# Fitting a nanobody to a cellulose-binding Sde182 C-terminal domain-containing protein

Covering aromatic rings is attractive for a binder, but burying the polar groups between them costs their hydrogen bonds to water. This site on a cellulose-binding Sde182 C-terminal domain-containing protein poses that problem: its strands carry tryptophan and tyrosine beside serine, threonine and glutamine, and its loops add charged side chains.

Target sequence, possibly one domain of the protein: MRHGRQVSLRWAAAAQNDFAARIQWTLTPHFRAANHAPTVRIVPGGVVTARPSTSVQLAARTHDPDGDRVATSWWQYREEGTHPGAATLTTRSDGRATVAVPADAQPGETISIILQGTDDGEFPLTRYDRVVIRIV

Starting nanobody (VHH): EVQLVESGGGLVQAGGSLRLSCAASGFTFDNVPMYWYRQAPGKQRVVVASIIGEGIAIYSNSVKGRFTISRDNAKNTVYLQMNSLKPEDTAVYYCARPEFRGGDPYDHWGQGTQVTVSS

All structures and outcomes here are model predictions, and none has been checked by experiment. Numbering is sequential along each chain and follows no antibody scheme.

In the starting complex, the binder's CDR3 lies across target Trp75, Tyr77 and Tyr128, CDR1 meets target Gln116, and CDR2 reaches target Ser73 and Pro124. Each mutant carries replacements in the binder and is compared with the working design, the best one up to that point.

## 1. Ile52→Leu

Replacing Ile52 in CDR2 with leucine is computed to be unfavorable. Isoleucine rests against target Ala71 and Ser73, whereas the mutant cannot be placed reliably on the target. The two side chains differ only in branching, and the contacts do not explain the loss.

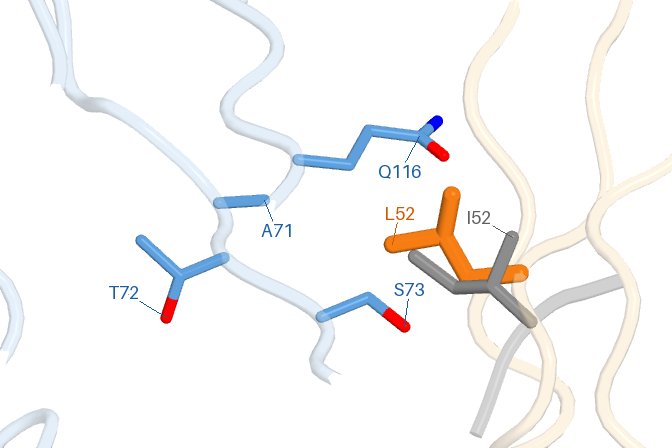
Ile52→Leu near target Ala71, Ser73 and Gln116, with the old side chain gray, the new one orange and target residues blue. Each close-up shows one of several predicted models, with close polar atoms joined by dashes; some don't hold up in repeat predictions, and the text doesn't count them.

## 2. Tyr106→Trp

Tyr106→Trp, in CDR3, scores below the working design. The tyrosine lies against target Leu9, and with tryptophan the model finds no dependable binding arrangement. A fused ring offers more nonpolar surface but may be too bulky here.

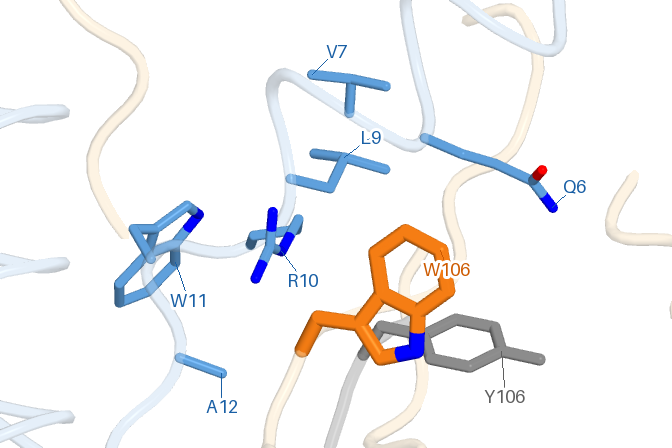
Tyr106→Trp beside target Leu9, Arg10 and Trp11.

## 3. Tyr35→Asp and Ile52→Leu

Combining Tyr35→Asp in CDR1 with Ile52→Leu gives a large predicted loss. Binder Tyr35 hydrogen-bonds to target Gln116 and Tyr128, Ile52 meets target Ala71 and Ser73, and the mutant's placement is uncertain. Since Ile52→Leu alone costs less, the aspartate probably adds harm: it is much shorter than tyrosine and brings a charge that is costly to bury.

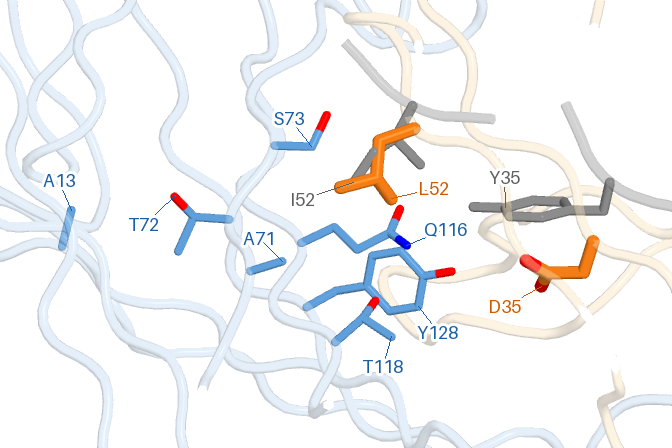
Tyr35→Asp and Ile52→Leu with target Ser73, Gln116 and Tyr128.

## 4. Asn31→Gly

The CDR1 replacement Asn31→Gly is expected to help, and it enters the working design. Both residues only graze target Trp75, so direct contacts do not explain the gain. The binder shifts on the target, perhaps because glycine allows the loop backbone more freedom.

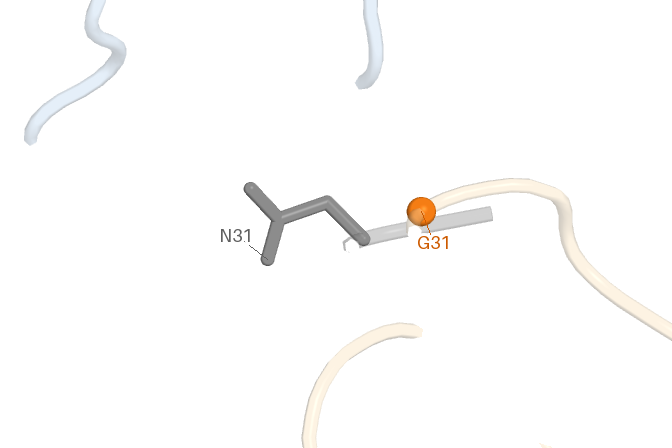
Asn31→Gly, with no target residue near enough to draw.

## 5. Tyr59→Ile

Tyr59→Ile, in CDR2, is expected to hurt. The tyrosine brushes target Pro124, while isoleucine keeps no lasting contact. The binder moves and its Ser60 settles against that proline, apparently without making up for the loss of the ring.

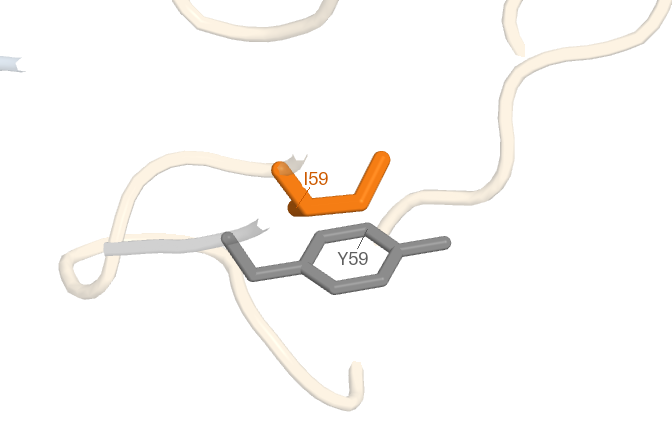
Tyr59→Ile, with no target residue within drawing range.

## 6. Asp104→Glu

With Asp104→Glu in CDR3, the mutant scores about level with the working design, which keeps aspartate. Aspartate has no persistent target partner, and the longer glutamate just reaches target Trp11. The binder also shifts, taking its Val47 away from target Pro124. Lengthening this peripheral acid seems to matter little.

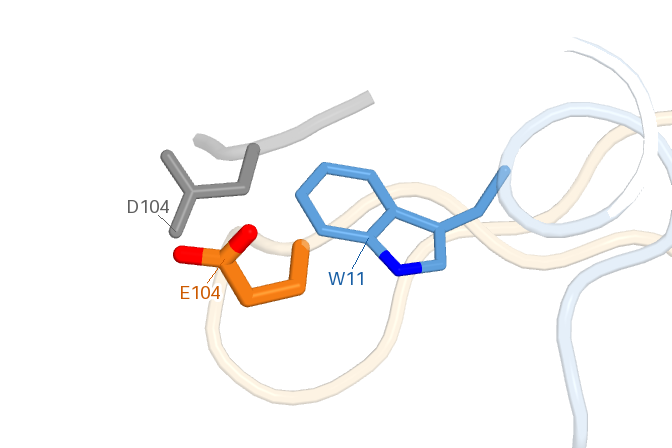
Asp104→Glu next to target Trp11.

## 7. Arg101→Tyr

A predicted loss follows from Arg101→Tyr in CDR3. Neither side chain holds a steady contact with the target, but the binder repositions and its Val46 leaves target Phe123. Exchanging a flexible cation for an aromatic ring may therefore act indirectly, through loop shape or overall charge.

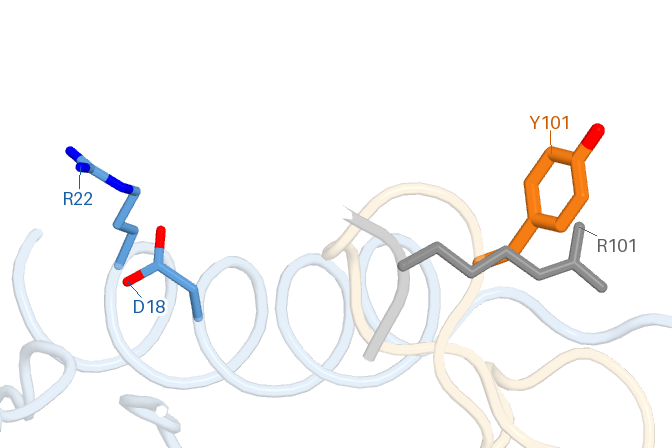
Arg101→Tyr with target Asp18 and Arg22.

## 8. Thr28→Met and His108→Leu

Thr28→Met in CDR1 and His108→Leu in CDR3 are together computed to be unfavorable. Methionine lies against target Arg78, which threonine only skims, and leucine lightly meets target Ser8, where histidine has no regular partner. In the shifted complex, binder Glu99 and the backbone of binder Arg101 also gain hydrogen bonds to target Tyr77. These added contacts do not explain the loss, and neither replacement can be blamed alone.

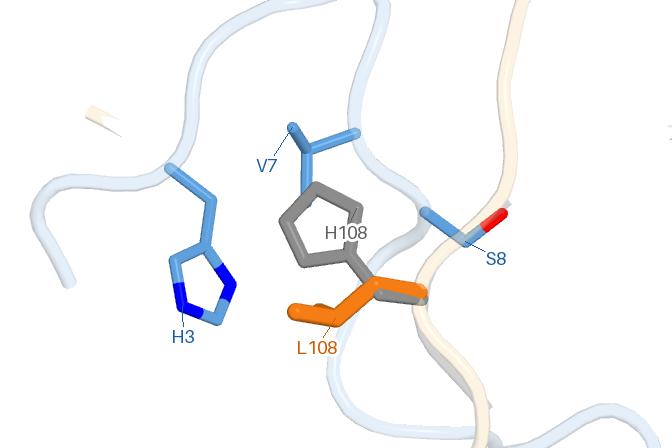
His108→Leu near target His3, Val7 and Ser8, with the old binder laid onto the new pose.

## 9. Pro98→Ile and Arg101→Lys

The CDR3 mutant with Pro98→Ile and Arg101→Lys is expected to be a much weaker binder. Pro98 nestles against target Trp75 and Tyr128, Arg101 has no stable partner, and the mutant has no trustworthy placement. Proline both fits aromatic faces and restrains the loop, so its removal is the likelier cause, though the replacements are not tested separately.

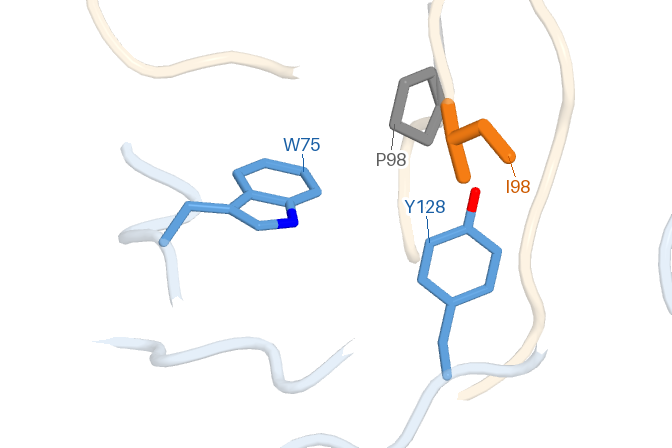
Pro98→Ile by target Trp75 and Tyr128, with the mutant laid onto the earlier design's pose.

## 10. Arg97→His

Arg97→His, in CDR3, scores far below the working design. Arginine forms a salt bridge with target Glu79, and with histidine the complex is no longer modelled convincingly. Being shorter and mostly uncharged at neutral pH, histidine is probably a poor partner for that carboxylate.

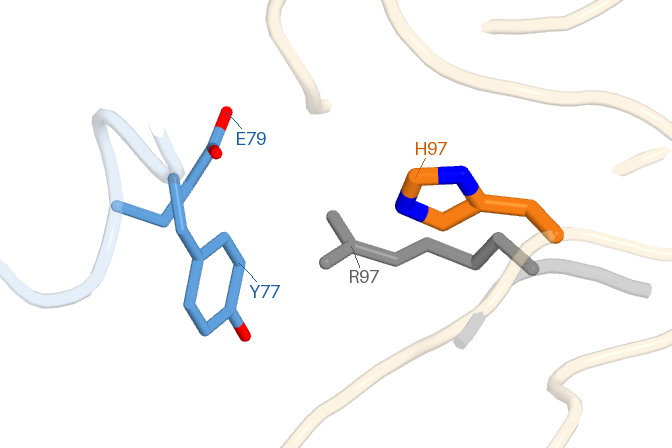
Arg97→His beside target Tyr77 and Glu79.

## 11. Ile52→Thr

Ile52→Thr in CDR2 brings a predicted loss. In the working design, isoleucine sits against target Ser73, which the smaller, more polar threonine hardly reaches. The binder shifts and its Ile58 meets target Ala71, but this seems not to repay the looser fit at position 52.

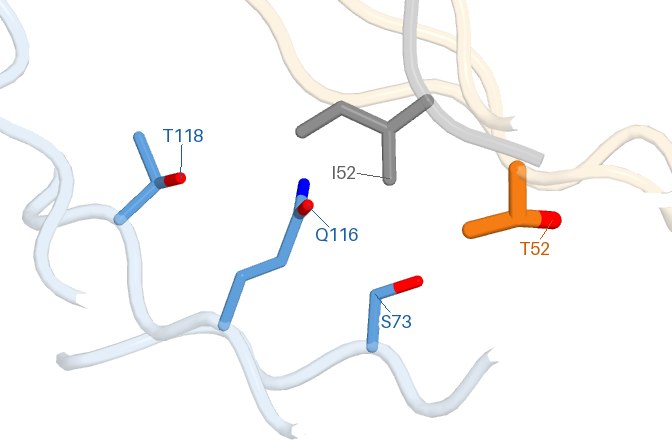
Ile52→Thr with target Ser73, Gln116 and Thr118.

## 12. Tyr35→Thr and Pro98→Tyr

Pairing Tyr35→Thr in CDR1 with Pro98→Tyr in CDR3 is computed to be strongly unfavorable. The original residues converge on target Tyr128: Tyr35 hydrogen-bonds to it and to target Gln116, while Pro98 fits against it and target Trp75. No reliable complex emerges for the mutant. Threonine may be too short and the new tyrosine too large, but their shares cannot be separated.

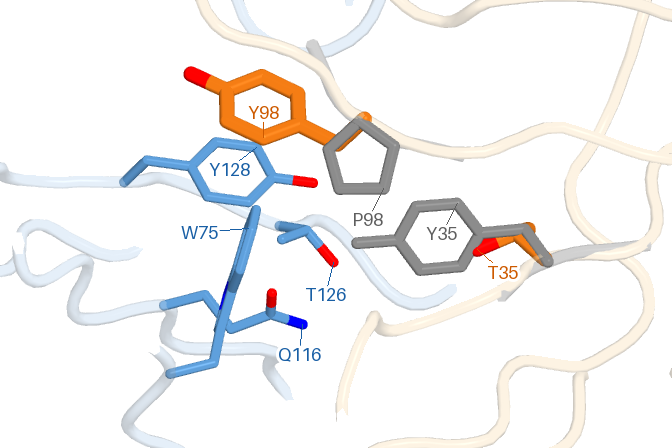
Tyr35→Thr and Pro98→Tyr near target Trp75, Gln116 and Tyr128, with the mutant laid onto the earlier design's pose.

## 13. Arg97→Lys

Arg97→Lys is computed to be roughly neutral, and the working design retains arginine. Lysine preserves the salt bridge to target Glu79 despite a shift of the binder. Set beside the histidine result, this suggests that a positive charge on a long side chain matters more than arginine's particular shape.

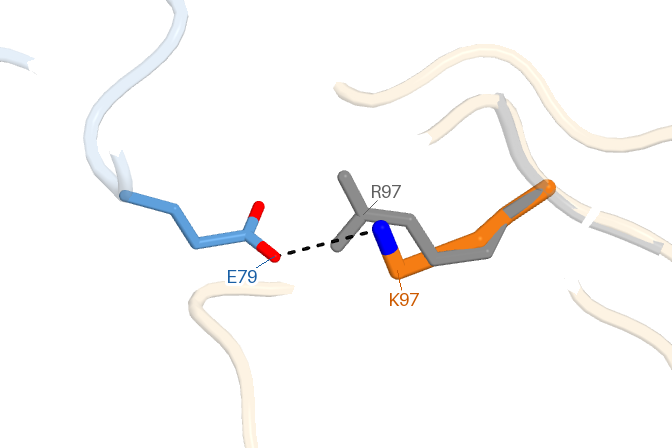
Arg97→Lys and target Glu79, with the old binder laid onto the new pose.

## 14. Phe100→Ala

Phe100→Ala, in CDR3, is expected to hurt greatly. The phenyl ring sits among target Trp75, Tyr77, Ile114 and Tyr128, and the residue's backbone hydrogen-bonds to Tyr77. With alanine, the binder's position becomes uncertain. Alanine could in principle keep the backbone bond, so the loss probably reflects a methyl group's inability to cover this hydrophobic patch.

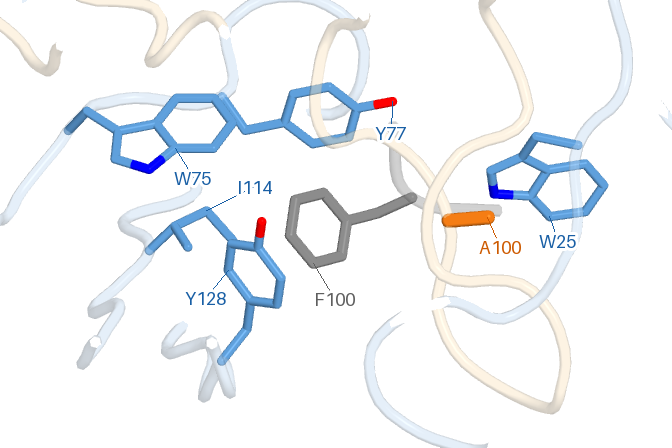
Phe100→Ala among target Trp75, Tyr77, Ile114 and Tyr128, with the mutant laid onto the earlier design's pose.

## 15. Ile52→Leu and Glu99→Leu

Ile52→Leu in CDR2 with Glu99→Leu in CDR3 scores above the working design, and both are carried forward alongside Gly31. Leu52 keeps the contact with target Ser73. Where binder Glu99 only grazes target Tyr77, Leu99 rests against target Glu79. As the binder shifts, its Glu54 gains a hydrogen bond to target Ser73 and its Pro105 meets target Trp11.

Removing a negative charge near target Glu79 may relieve repulsion. Ile52→Leu alone is unfavorable in the starting design, which points toward position 99, but that earlier mutant lacks Gly31 and Glu99→Leu is not tried alone. The gain belongs to the pair.

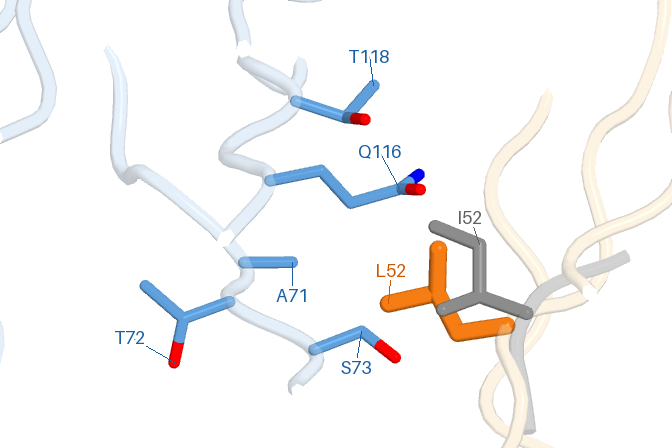
Ile52→Leu with target Ala71, Ser73, Gln116 and Thr118.

## 16. Ala57→Thr

Ala57→Thr in CDR2 yields a predicted gain and joins the working design. Neither residue stays in touch with the target, and the accompanying shift separates binder Pro105 from target Trp11. The contacts leave the gain unexplained, although the branched threonine might steady the local backbone.

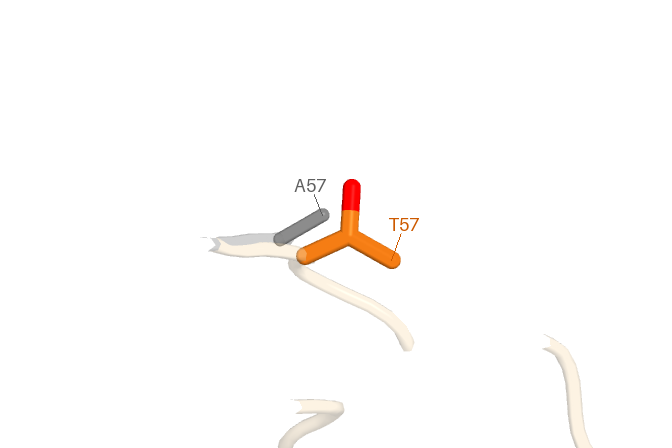
Ala57→Thr, with no target residue close enough to appear.

## 17. Tyr35→Trp and Leu52→His

With Tyr35→Trp in CDR1 and Leu52→His in CDR2, the mutant is expected to be a far weaker binder. In the shifted complex, tryptophan only skims target Gln116, Thr126 and Tyr128, and the tyrosine's hydrogen bonds are gone. Histidine stays against target Ser73 and adds a hydrogen bond to target Gln116. Losing the tyrosine hydroxyl is a plausible cause, but the histidine may also contribute.

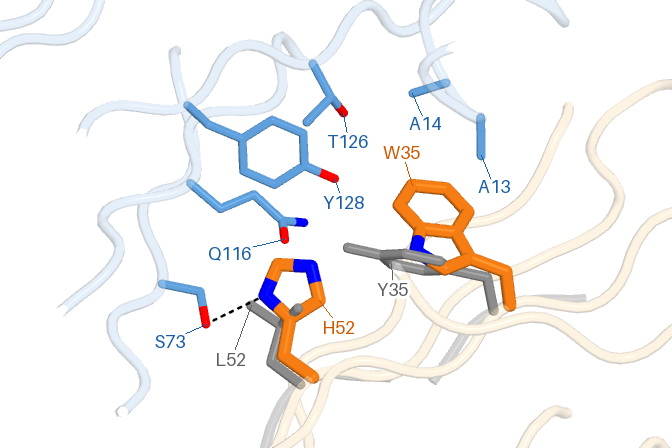
Tyr35→Trp and Leu52→His near target Ser73, Gln116, Thr126 and Tyr128.

## The final design and what the target wants

The best design overall is mutant 16, carrying Asn31→Gly, Ile52→Leu, Ala57→Thr and Glu99→Leu. It scores far above the start, and its interface is predicted with confidence.

Final sequence: EVQLVESGGGLVQAGGSLRLSCAASGFTFDGVPMYWYRQAPGKQRVVVASILGEGITIYSNSVKGRFTISRDNAKNTVYLQMNSLKPEDTAVYYCARPLFRGGDPYDHWGQGTQVTVSS

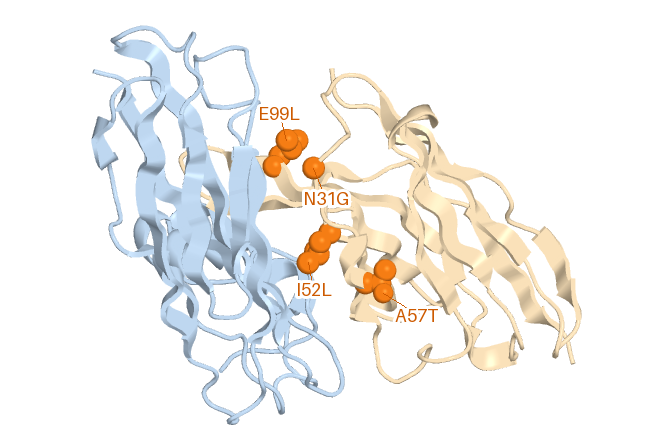
The whole final complex, with the target pale blue, the binder pale orange and side chains that differ from the start as orange spheres.

The predictions favor a binder that covers the target's aromatic patch with nonpolar rings, a large one at Phe100 and a compact one at Pro98. Binder Pro33 and Pro105 extend this cover over target Trp75 and Tyr128. Beside it, they favor tyrosine at binder position 35, hydrogen-bonded to target Gln116 and Tyr128, and arginine or lysine at position 97, paired with target Glu79. The evidence for Tyr35 and Pro98 comes only from double mutants.

Around this core, the favored binder combines Leu52, against target Ser73, with Leu99, which lies against target Tyr77 in the final complex. Gly31 and Thr57 appear to help indirectly. Binder Glu54 hydrogen-bonds to target Ser73, Ile58 meets target Thr118 and Pro124, and the framework reaches target Pro29 and Glu122, though none of these binder residues is varied.

The predictions argue against shrinking Phe100, putting histidine at position 97 or threonine at 52, replacing Tyr35 or Pro98, and enlarging Tyr106. They also caution against judging a replacement by its contacts alone, since added contacts can accompany a loss and residues with little direct contact can change the outcome.